Engineer: The target is a DUF3168 domain-containing protein from Brachybacterium: MGFANAQGLVNAHLSEATGLRCVTTIPTTRPDRFVRTIRTGGFLANGVTDVARLTFECWAKSKIDAQADAQQVRAAMLALRGVTLSGVKVHRVEEISAPMDSPDSDSSTPRYVLTHEVYLRGTHRKGQ

The starting design is a 75-residue minibinder: MSRQRREYLRFLKFSREEVLQMLIQLQEETMDKDDEWVEDLKKYSKEELIFILVIKRAIARRIRAERRRRRRAAA

Co-folded model of the target and the binder:
């Protein structure tokens, strides 16, 4: 399997590192407490590096729990620098936005949101 | 109580600088030296650094386990 799925690789890392329920697609029956990983942007740099902008939504029944989970996600992302995920090395992780109180607009469910850019070695690299 | 929570409570007894040095040492033992990452870490509070340390320790355990498996497979 190639390098193509930064969202999935990072989501699996978060699940293992934090023990939180981490998803890329919200299940039909929404859990009370979970983290959703969303690719919100990015680009291919220099033909060799995928720069993935990933947003993490930390949902819970209380703001205190959502914020606590967001801090764990933040720590897991900052710890990821230099780590190889399924054969793909994470060269850099840049914090774009620290956790921000951002309740769901439809349901007012407590939620904290944070964003990082993750630099992954591309499989299309030629030479250096 | 989870391992991560037990570790967090244990590391609260250390100073911020001690936690930072533990992070630097752990990075150097398990991955490449990374002066830029170390410089970035200096802006975080003790409690934030402890969260990062606990997670990095879990990652380090995974890395060491993977290395053991690869050595066994190569033998």
């Amino acid at each position: 399997m190639g390098f193509a799925n930064a969202q999935g690789l990072v989501n699996a890392h978060l699940s293992e590192a934090t023990g939180l329920r981490c998803v890329t697609t919200i299940p039909t029956t929404r859990p009370d407490r979970f983290v959703r990983t969303i690719r919100t942007g990015g680009f291919l740099a220099n033909g060799v590096t995928d720069v993935a902008r990933l947003t993490f939504e930390c949902w819970a029944k209380s703001k205190i729990d959502a914020q606590a989970d967001a801090q764990q996600v933040r720590a897991a992302m900052l710890a990821l620098r230099g780590v190889t995920l399924s054969g793909v090395k994470v060269h850099r992780v840049e914090e774009i936005s620290a956790p921000m109180d951002s309740p769901d607009s439809d349901s007012s469910t407590p939620r904290y949101v944070l964003t990082h850019e993750v630099y992954l070695r591309g499989t299309h690299r030629k030479g250096q | 109580m989870s391992r991560q929570r037990r570790e967090y409570l244990r590391f609260l007894k250390f100073s911020r600088e001690e936690v930072l040095q533990m992070l630097i040492q752990l990075q150097e033992e398990t991955m490449d030296k990374d002066d830029e990452w170390v410089e970035d870490l200096k802006k975080y509070s003790k409690e934030e650094l402890i969260f990062i340390l606990v997670i990095k320790r879990a990652i380090a355990r995974r890395i060491r386990a993977e290395r053991r498996r690869r050595r066994r497979a190569a033998a």

Where do they meet?

Analyst: The binder's fourth helix lays Phe51, Ile52, Ile55 and Ile59 across a helical patch that includes target Ala17, Ala75, Ala76, Leu78 and Ala79. Around it, acidic binder residues pair with target Arg74, Arg81, Lys89 and Arg92. Every structure and binding effect here is a computed estimate, with no measurement behind it.

Engineer: What does Y44L+F51V do?

Analyst: This variant is predicted to bind more weakly than the start, which remains the incumbent, our best design so far. Binder loop residue Tyr44 rests against target Arg74 and Leu78, which leucine hardly reaches. Binder Val51 still meets target Ala75. Lost loop packing may be the cost, though the substitutions aren't separated.

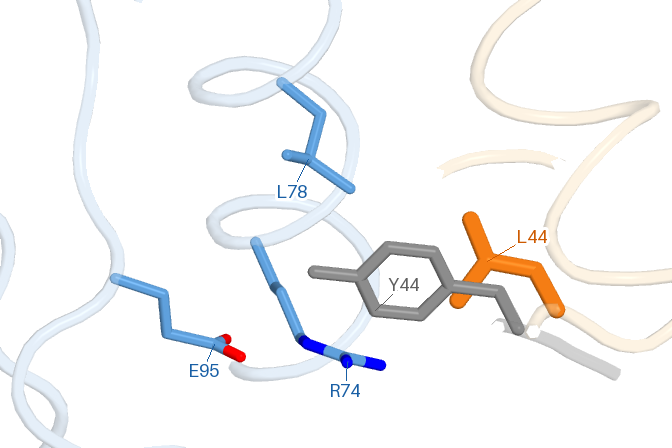
Y44L, with the old side chain in gray, the new one in orange, and target Arg74, Leu78 and Glu95 in blue. Throughout, dashed lines are the polar contacts of just the one model drawn; a bond that most other predictions lack is treated as absent in the text.

Engineer: And I59N, in the fourth helix?

Analyst: It is predicted to diminish binding greatly. Isoleucine covers target His13, Ala79 and Val83. Asparagine keeps only Val83 and adds a hydrogen bond to the target's Thr84 backbone, apparently a poor exchange for hydrophobic coverage.

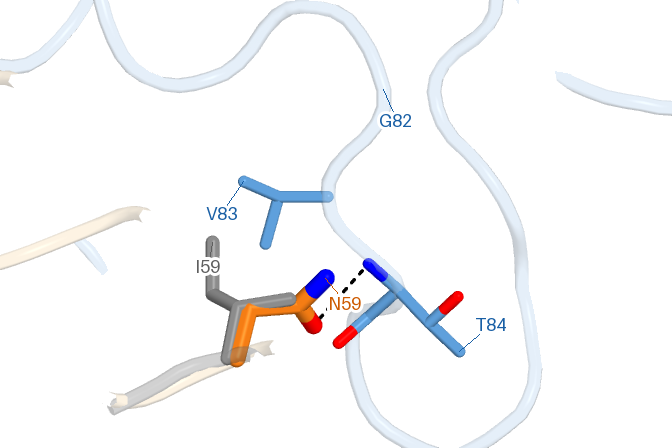
I59N near target Gly82, Val83 and Thr84, with the old binder laid onto the new pose.

Engineer: What about K56I, a turn earlier?

Analyst: That is predicted to bind far more weakly. Binder Lys56 hydrogen-bonds to the backbone of target Ala79 and Arg81, which an isoleucine side chain cannot do. The variant has no reliable modelled placement, however, so the cause is uncertain.

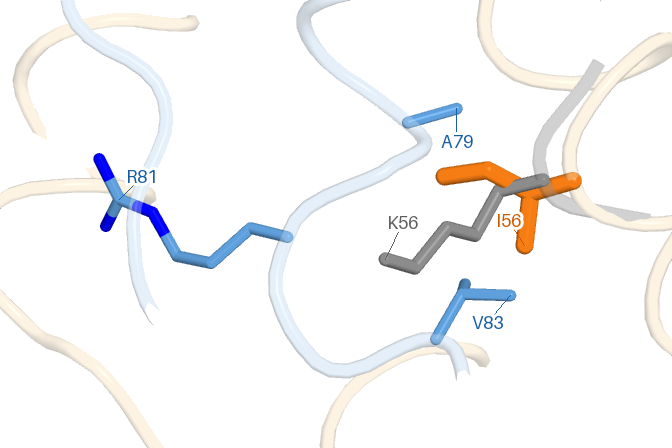
K56I beside target Ala79, Arg81 and Val83.

Engineer: How does T30V+I55Y fare?

Analyst: It is predicted to bind more tightly, so both substitutions enter the incumbent. Binder Tyr55 keeps target Ala17, Ala75 and Ala76, gives up Ala79, reaches Thr18 and hydrogen-bonds to Gln72. Position 30, in the binder's second helix, has no consistent contact either way. Tyrosine is the likelier contributor, but it isn't tested alone.

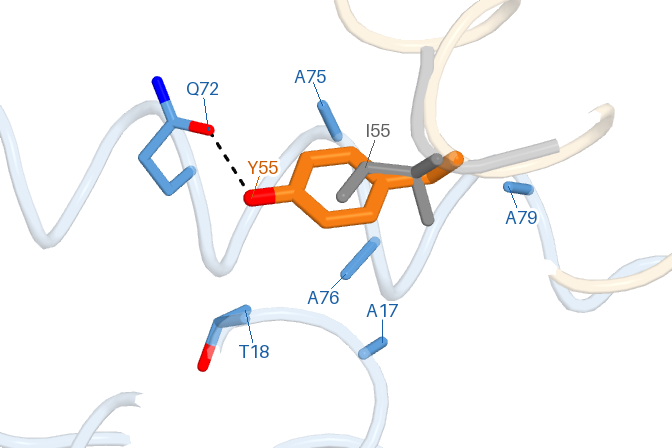
I55Y among target Ala17, Thr18, Gln72, Ala75, Ala76 and Ala79.

Engineer: What happens with D34S+Y55L?

Analyst: The pair is predicted to diminish binding sharply against the new incumbent. Serine in the binder's loop loses the salt bridge to target Arg81, while leucine retains only target Ala75 and Ala76. Binder Glu36 also loses its salt bridges. Either substitution could be responsible.

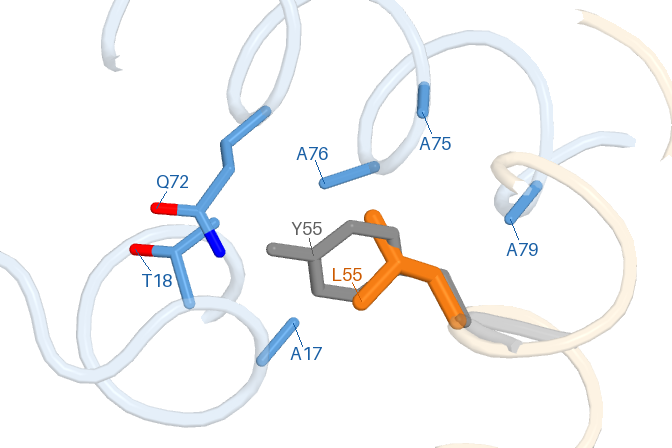
Y55L near target Gln72, Ala75 and Ala76.

Engineer: And Y55W?

Analyst: It is predicted to bind much more weakly. Tryptophan still covers target Ala17, Thr18, Ala75 and Ala76, but loses the packing and hydrogen bond with Gln72. This suggests that an aromatic ring is not enough, and that its size and polar atom placement matter.

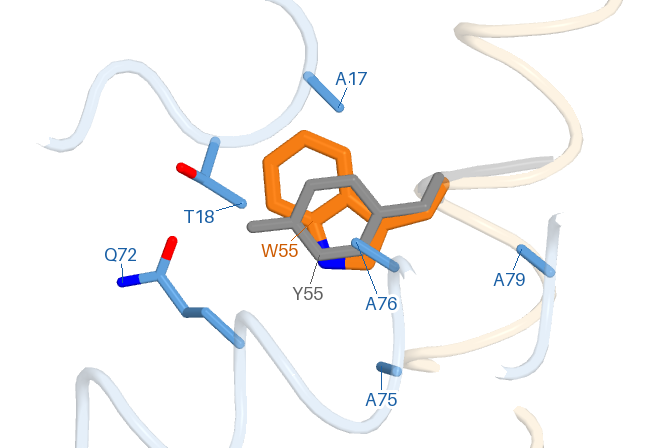
Y55W beside target Ala17, Thr18 and Gln72.

Engineer: What does Y55I+K56W give?

Analyst: This variant is also predicted to bind far more weakly. Restoring isoleucine removes the hydrogen bond to target Gln72. Binder Trp56 still bonds to the backbone of target Ala79, but no longer to Arg81. Both losses may count, as may tryptophan's bulk.

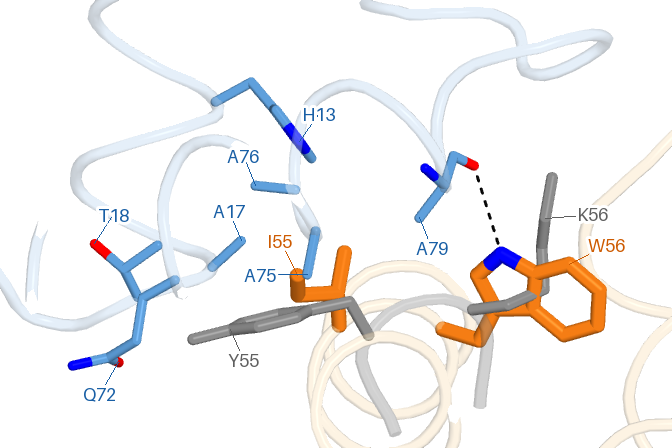
Y55I+K56W with target Ala17, Gln72, Ala75 and Ala79.

Engineer: How about I59F?

Analyst: Predicted binding is about the same, so the incumbent keeps Ile59. In this background isoleucine touches target Ala79 and Val83, and phenylalanine adds His13, Ala17 and Leu80. There seems to be room for a larger hydrophobe, but the extra contacts bring no clear gain.

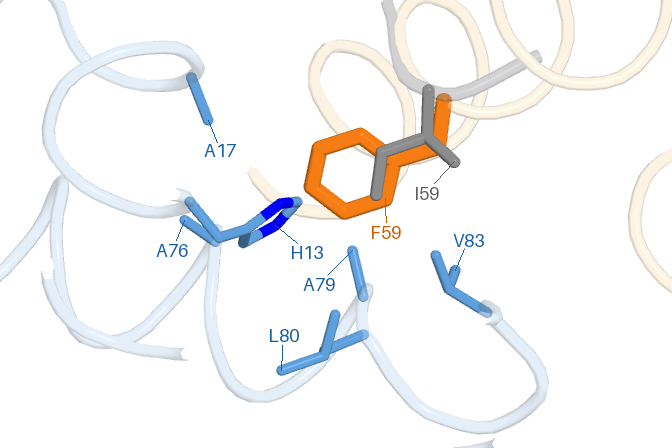
I59F among target His13, Ala17, Ala79, Leu80 and Val83.

Engineer: And W37P, in the third helix?

Analyst: It is predicted to diminish binding severely. Binder Trp37 lies against target Arg81, whereas proline makes no lasting contact, and binder Asp34 loses its salt bridge to that arginine too. Proline lacks a backbone amide hydrogen, so it may disturb the helix as well as remove the ring.

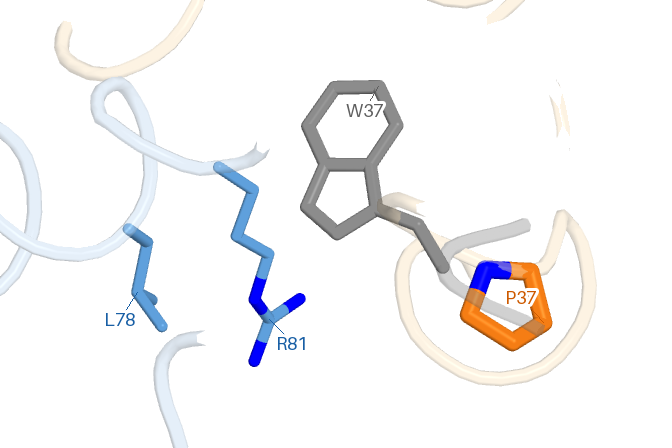
W37P beside target Leu78 and Arg81.

Engineer: What comes of D34L+E36D?

Analyst: The variant is predicted to bind more weakly. Binder Leu34 trades a salt bridge with target Arg81 for packing against Arg81 and Gly82. Binder Asp36 loses glutamate's bridges to target Arg81 and Arg92, probably because it is shorter. Keeping a charge doesn't guarantee keeping its partners, though either substitution may carry the penalty.

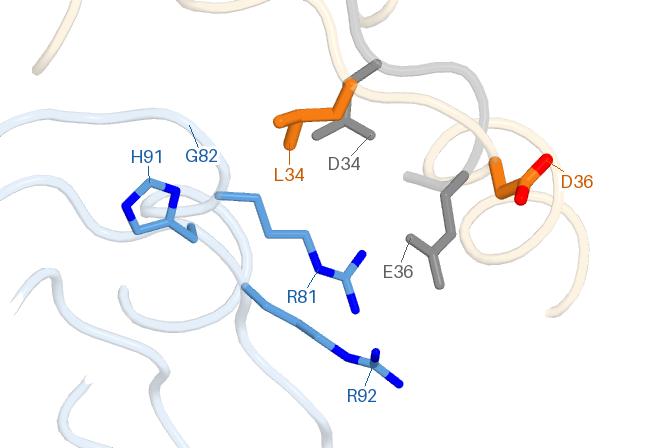
D34L+E36D near target Arg81, Gly82 and Arg92.

Engineer: What about M31R, in the loop after the second helix?

Analyst: It is predicted to bind much more weakly. Methionine nestles against target strand residues Gly82 and Val83, while arginine finds no stable partner. That small nonpolar surface plausibly suits a flexible hydrophobe better than a charged group.

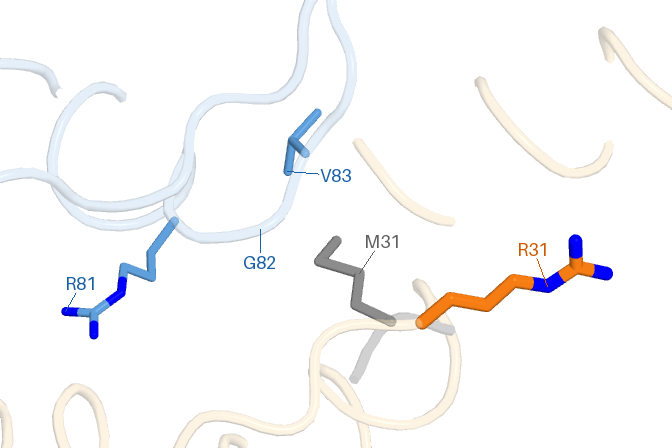
M31R beside target Arg81, Gly82 and Val83.

Engineer: And E36R+I59V?

Analyst: Together they are predicted to diminish binding. Binder Arg36 puts positive charge near target Arg81 and Arg92, replacing salt bridges with likely repulsion. The smaller binder Val59 keeps target Val83 but loses Ala79. Their shares of the effect are unknown.

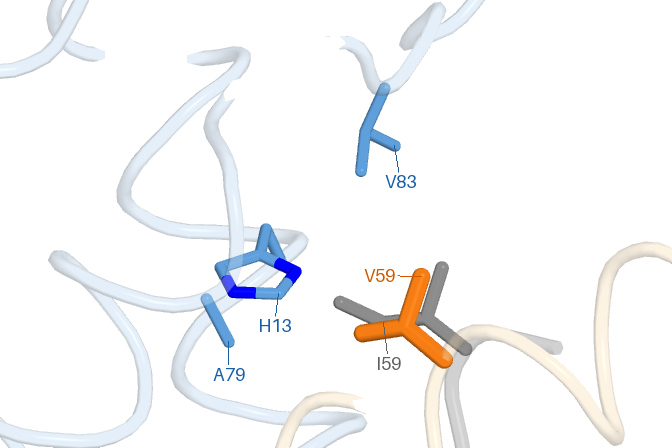
I59V near target His13, Ala79 and Val83.

Engineer: How does R62W do, further along the fourth helix?

Analyst: It is predicted to bind more weakly. Arginine lies against target Glu16 and forms a salt bridge with it, while tryptophan only grazes target Thr84. The binder appears to surrender a charge pair for almost no packing.

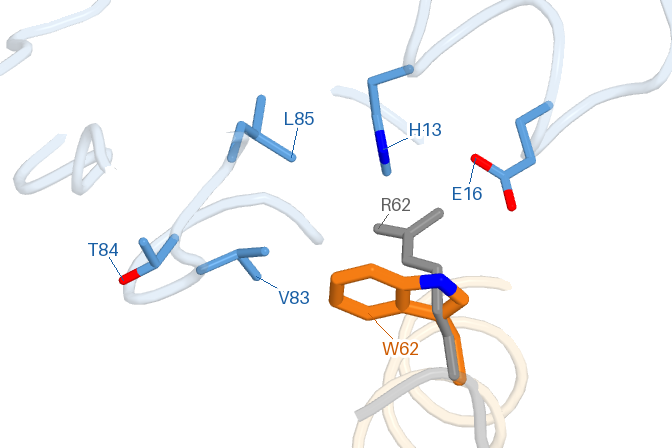
R62W with target His13, Glu16 and Thr84.

Engineer: What does Y44E+Y55L do?

Analyst: It is predicted to diminish binding greatly. Binder Glu44 gains a salt bridge to target Arg74, but loses tyrosine's packing against Arg74 and Leu78 and its hydrogen bond to target Glu95. Binder Leu55 loses target Thr18 and Gln72. The new charge pair apparently cannot cover the combined losses.

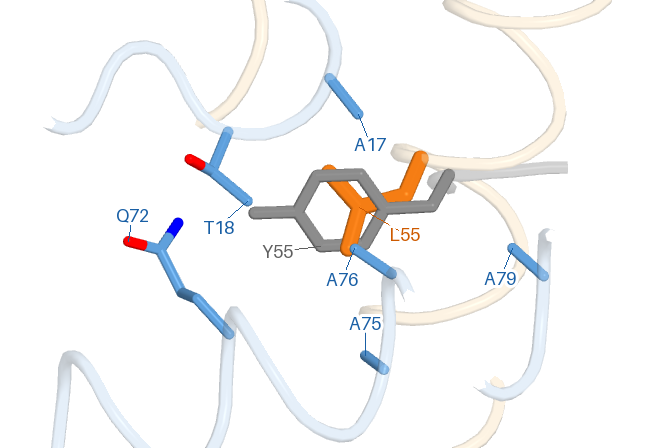
Y55L among target Ala17, Thr18, Gln72, Ala75 and Ala76.

Engineer: And D34E?

Analyst: That is predicted to bind more weakly. The longer acid pairs with target Lys89 instead of Arg81. Since the charge is unchanged, the result suggests that reach and choice of partner matter in this loop.

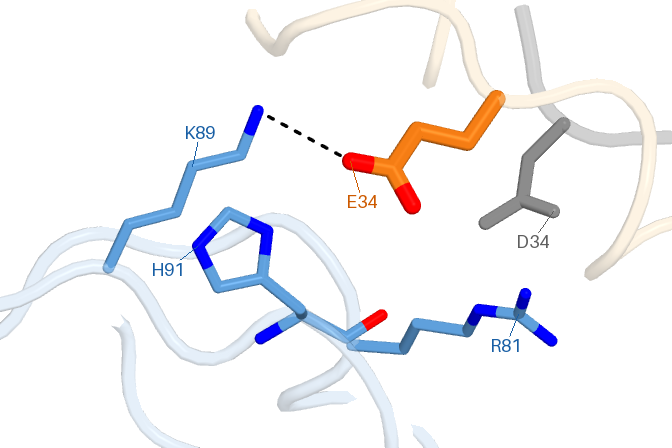
D34E near target Arg81, Lys89 and His91.

Engineer: What about Y55H?

Analyst: It is predicted to boost binding and joins the incumbent. Histidine preserves the hydrogen bond to target Gln72 and the packing against Ala17, Ala75 and Ala76, while letting go of Thr18. A compact polar ring may fit more comfortably, though the contacts alone don't explain the gain.

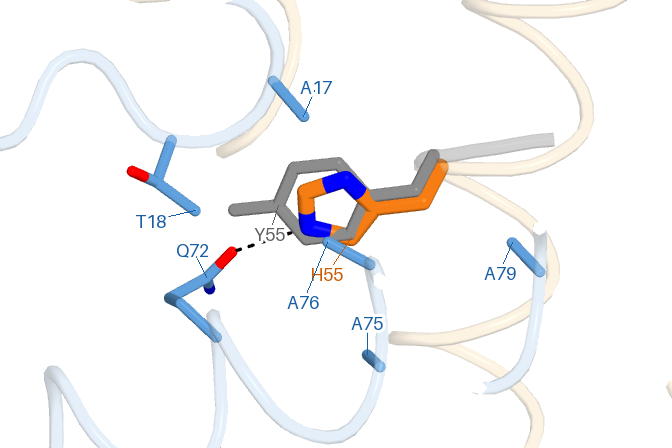
Y55H with target Ala17, Thr18, Gln72, Ala75 and Ala76.

Engineer: How does F51W+K56M compare?

Analyst: Predicted binding is essentially unchanged, and neither substitution is kept. Either ring at binder position 51 touches target Gln72. Binder Met56 stays against target Ala79 without lysine's backbone hydrogen bonds, so those may be dispensable, unless tryptophan compensates. Side-chain shape might better explain the earlier results at 56, since lysine and methionine are both flexible and unbranched.

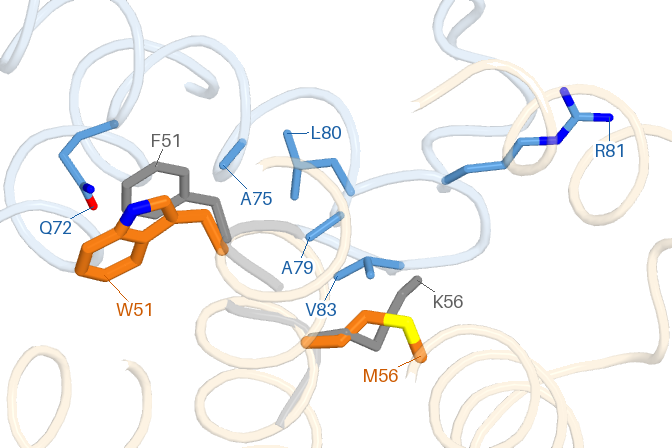
F51W+K56M near target Gln72, Ala75, Ala79 and Arg81.

Engineer: And I52Y, in the fourth helix?

Analyst: It is predicted to bind far more weakly. Isoleucine sits against target Ala75, Leu78 and Ala79. Tyrosine gains a hydrogen bond to the Leu78 backbone but loses Ala75. Its long ring is probably a poor fit at the centre of the patch.

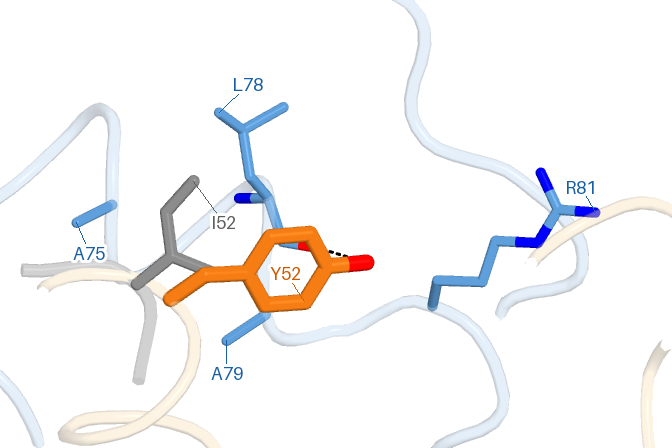
I52Y beside target Ala75, Leu78 and Ala79.

Engineer: What happens with E48L, a turn earlier?

Analyst: This variant is predicted to bind more tightly and becomes the incumbent. Glutamate's salt bridge with target Arg74 gives way to leucine packing against Arg74 and Ala75, plausibly extending the hydrophobic face along arginine's nonpolar stem. Elsewhere, binder Trp37 gains a hydrogen bond to the target's Leu78 backbone, while binder Asp40 loses a bridge to target Arg81.

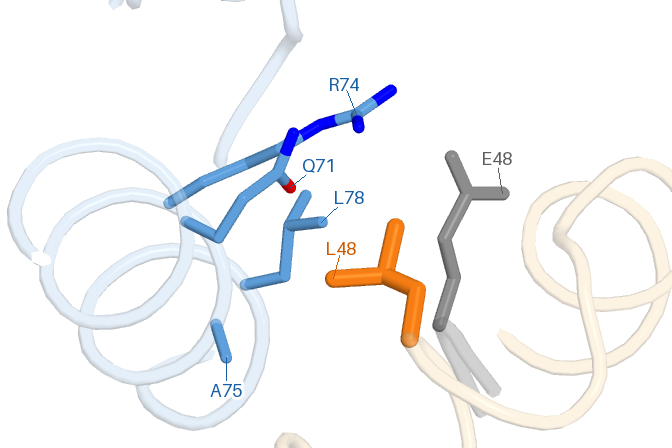
E48L near target Gln71, Arg74, Ala75 and Leu78.

Engineer: Which design comes out best overall?

Analyst: The one carrying T30V+E48L+I55H relative to the start. It is predicted to bind far more tightly than the starting design, with a confidently modelled interface. Its sequence is: MSRQRREYLRFLKFSREEVLQMLIQLQEEVMDKDDEWVEDLKKYSKELLIFILVHKRAIARRIRAERRRRRRAAA

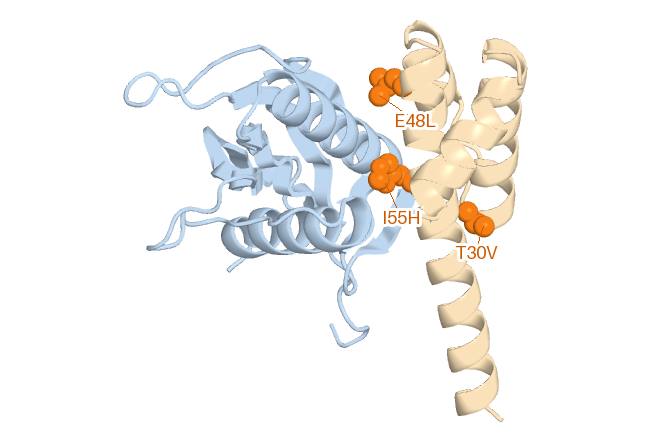
The whole final complex, with the target in pale blue, the binder in pale orange, and side chains that differ from the start as orange spheres.

Engineer: So what does this target want from a binder?

Analyst: The predictions favor a closely fitting hydrophobic helix over the target's alanine patch, with binder Leu48, Ile52, and isoleucine or phenylalanine at 59. At binder position 55 they favor a ring that hydrogen-bonds to target Gln72, with histidine ahead of tyrosine. Position 56 seems to suit a long, flexible chain.

Around that core, they favor keeping binder Met31 against target Gly82 and Val83, binder Trp37 against target Arg81, and probably binder Tyr44 against target Leu78. The charge pairs to preserve are binder Asp34 with target Arg81, binder Arg62 with target Glu16, and probably binder Glu36 with target Arg81 and Arg92.

On the binder, the predictions argue against oversized rings at 52 and 55, isoleucine at 56, asparagine at 59, arginine at 31 and proline at 37, and against changing the length of the acids that face target Arg81.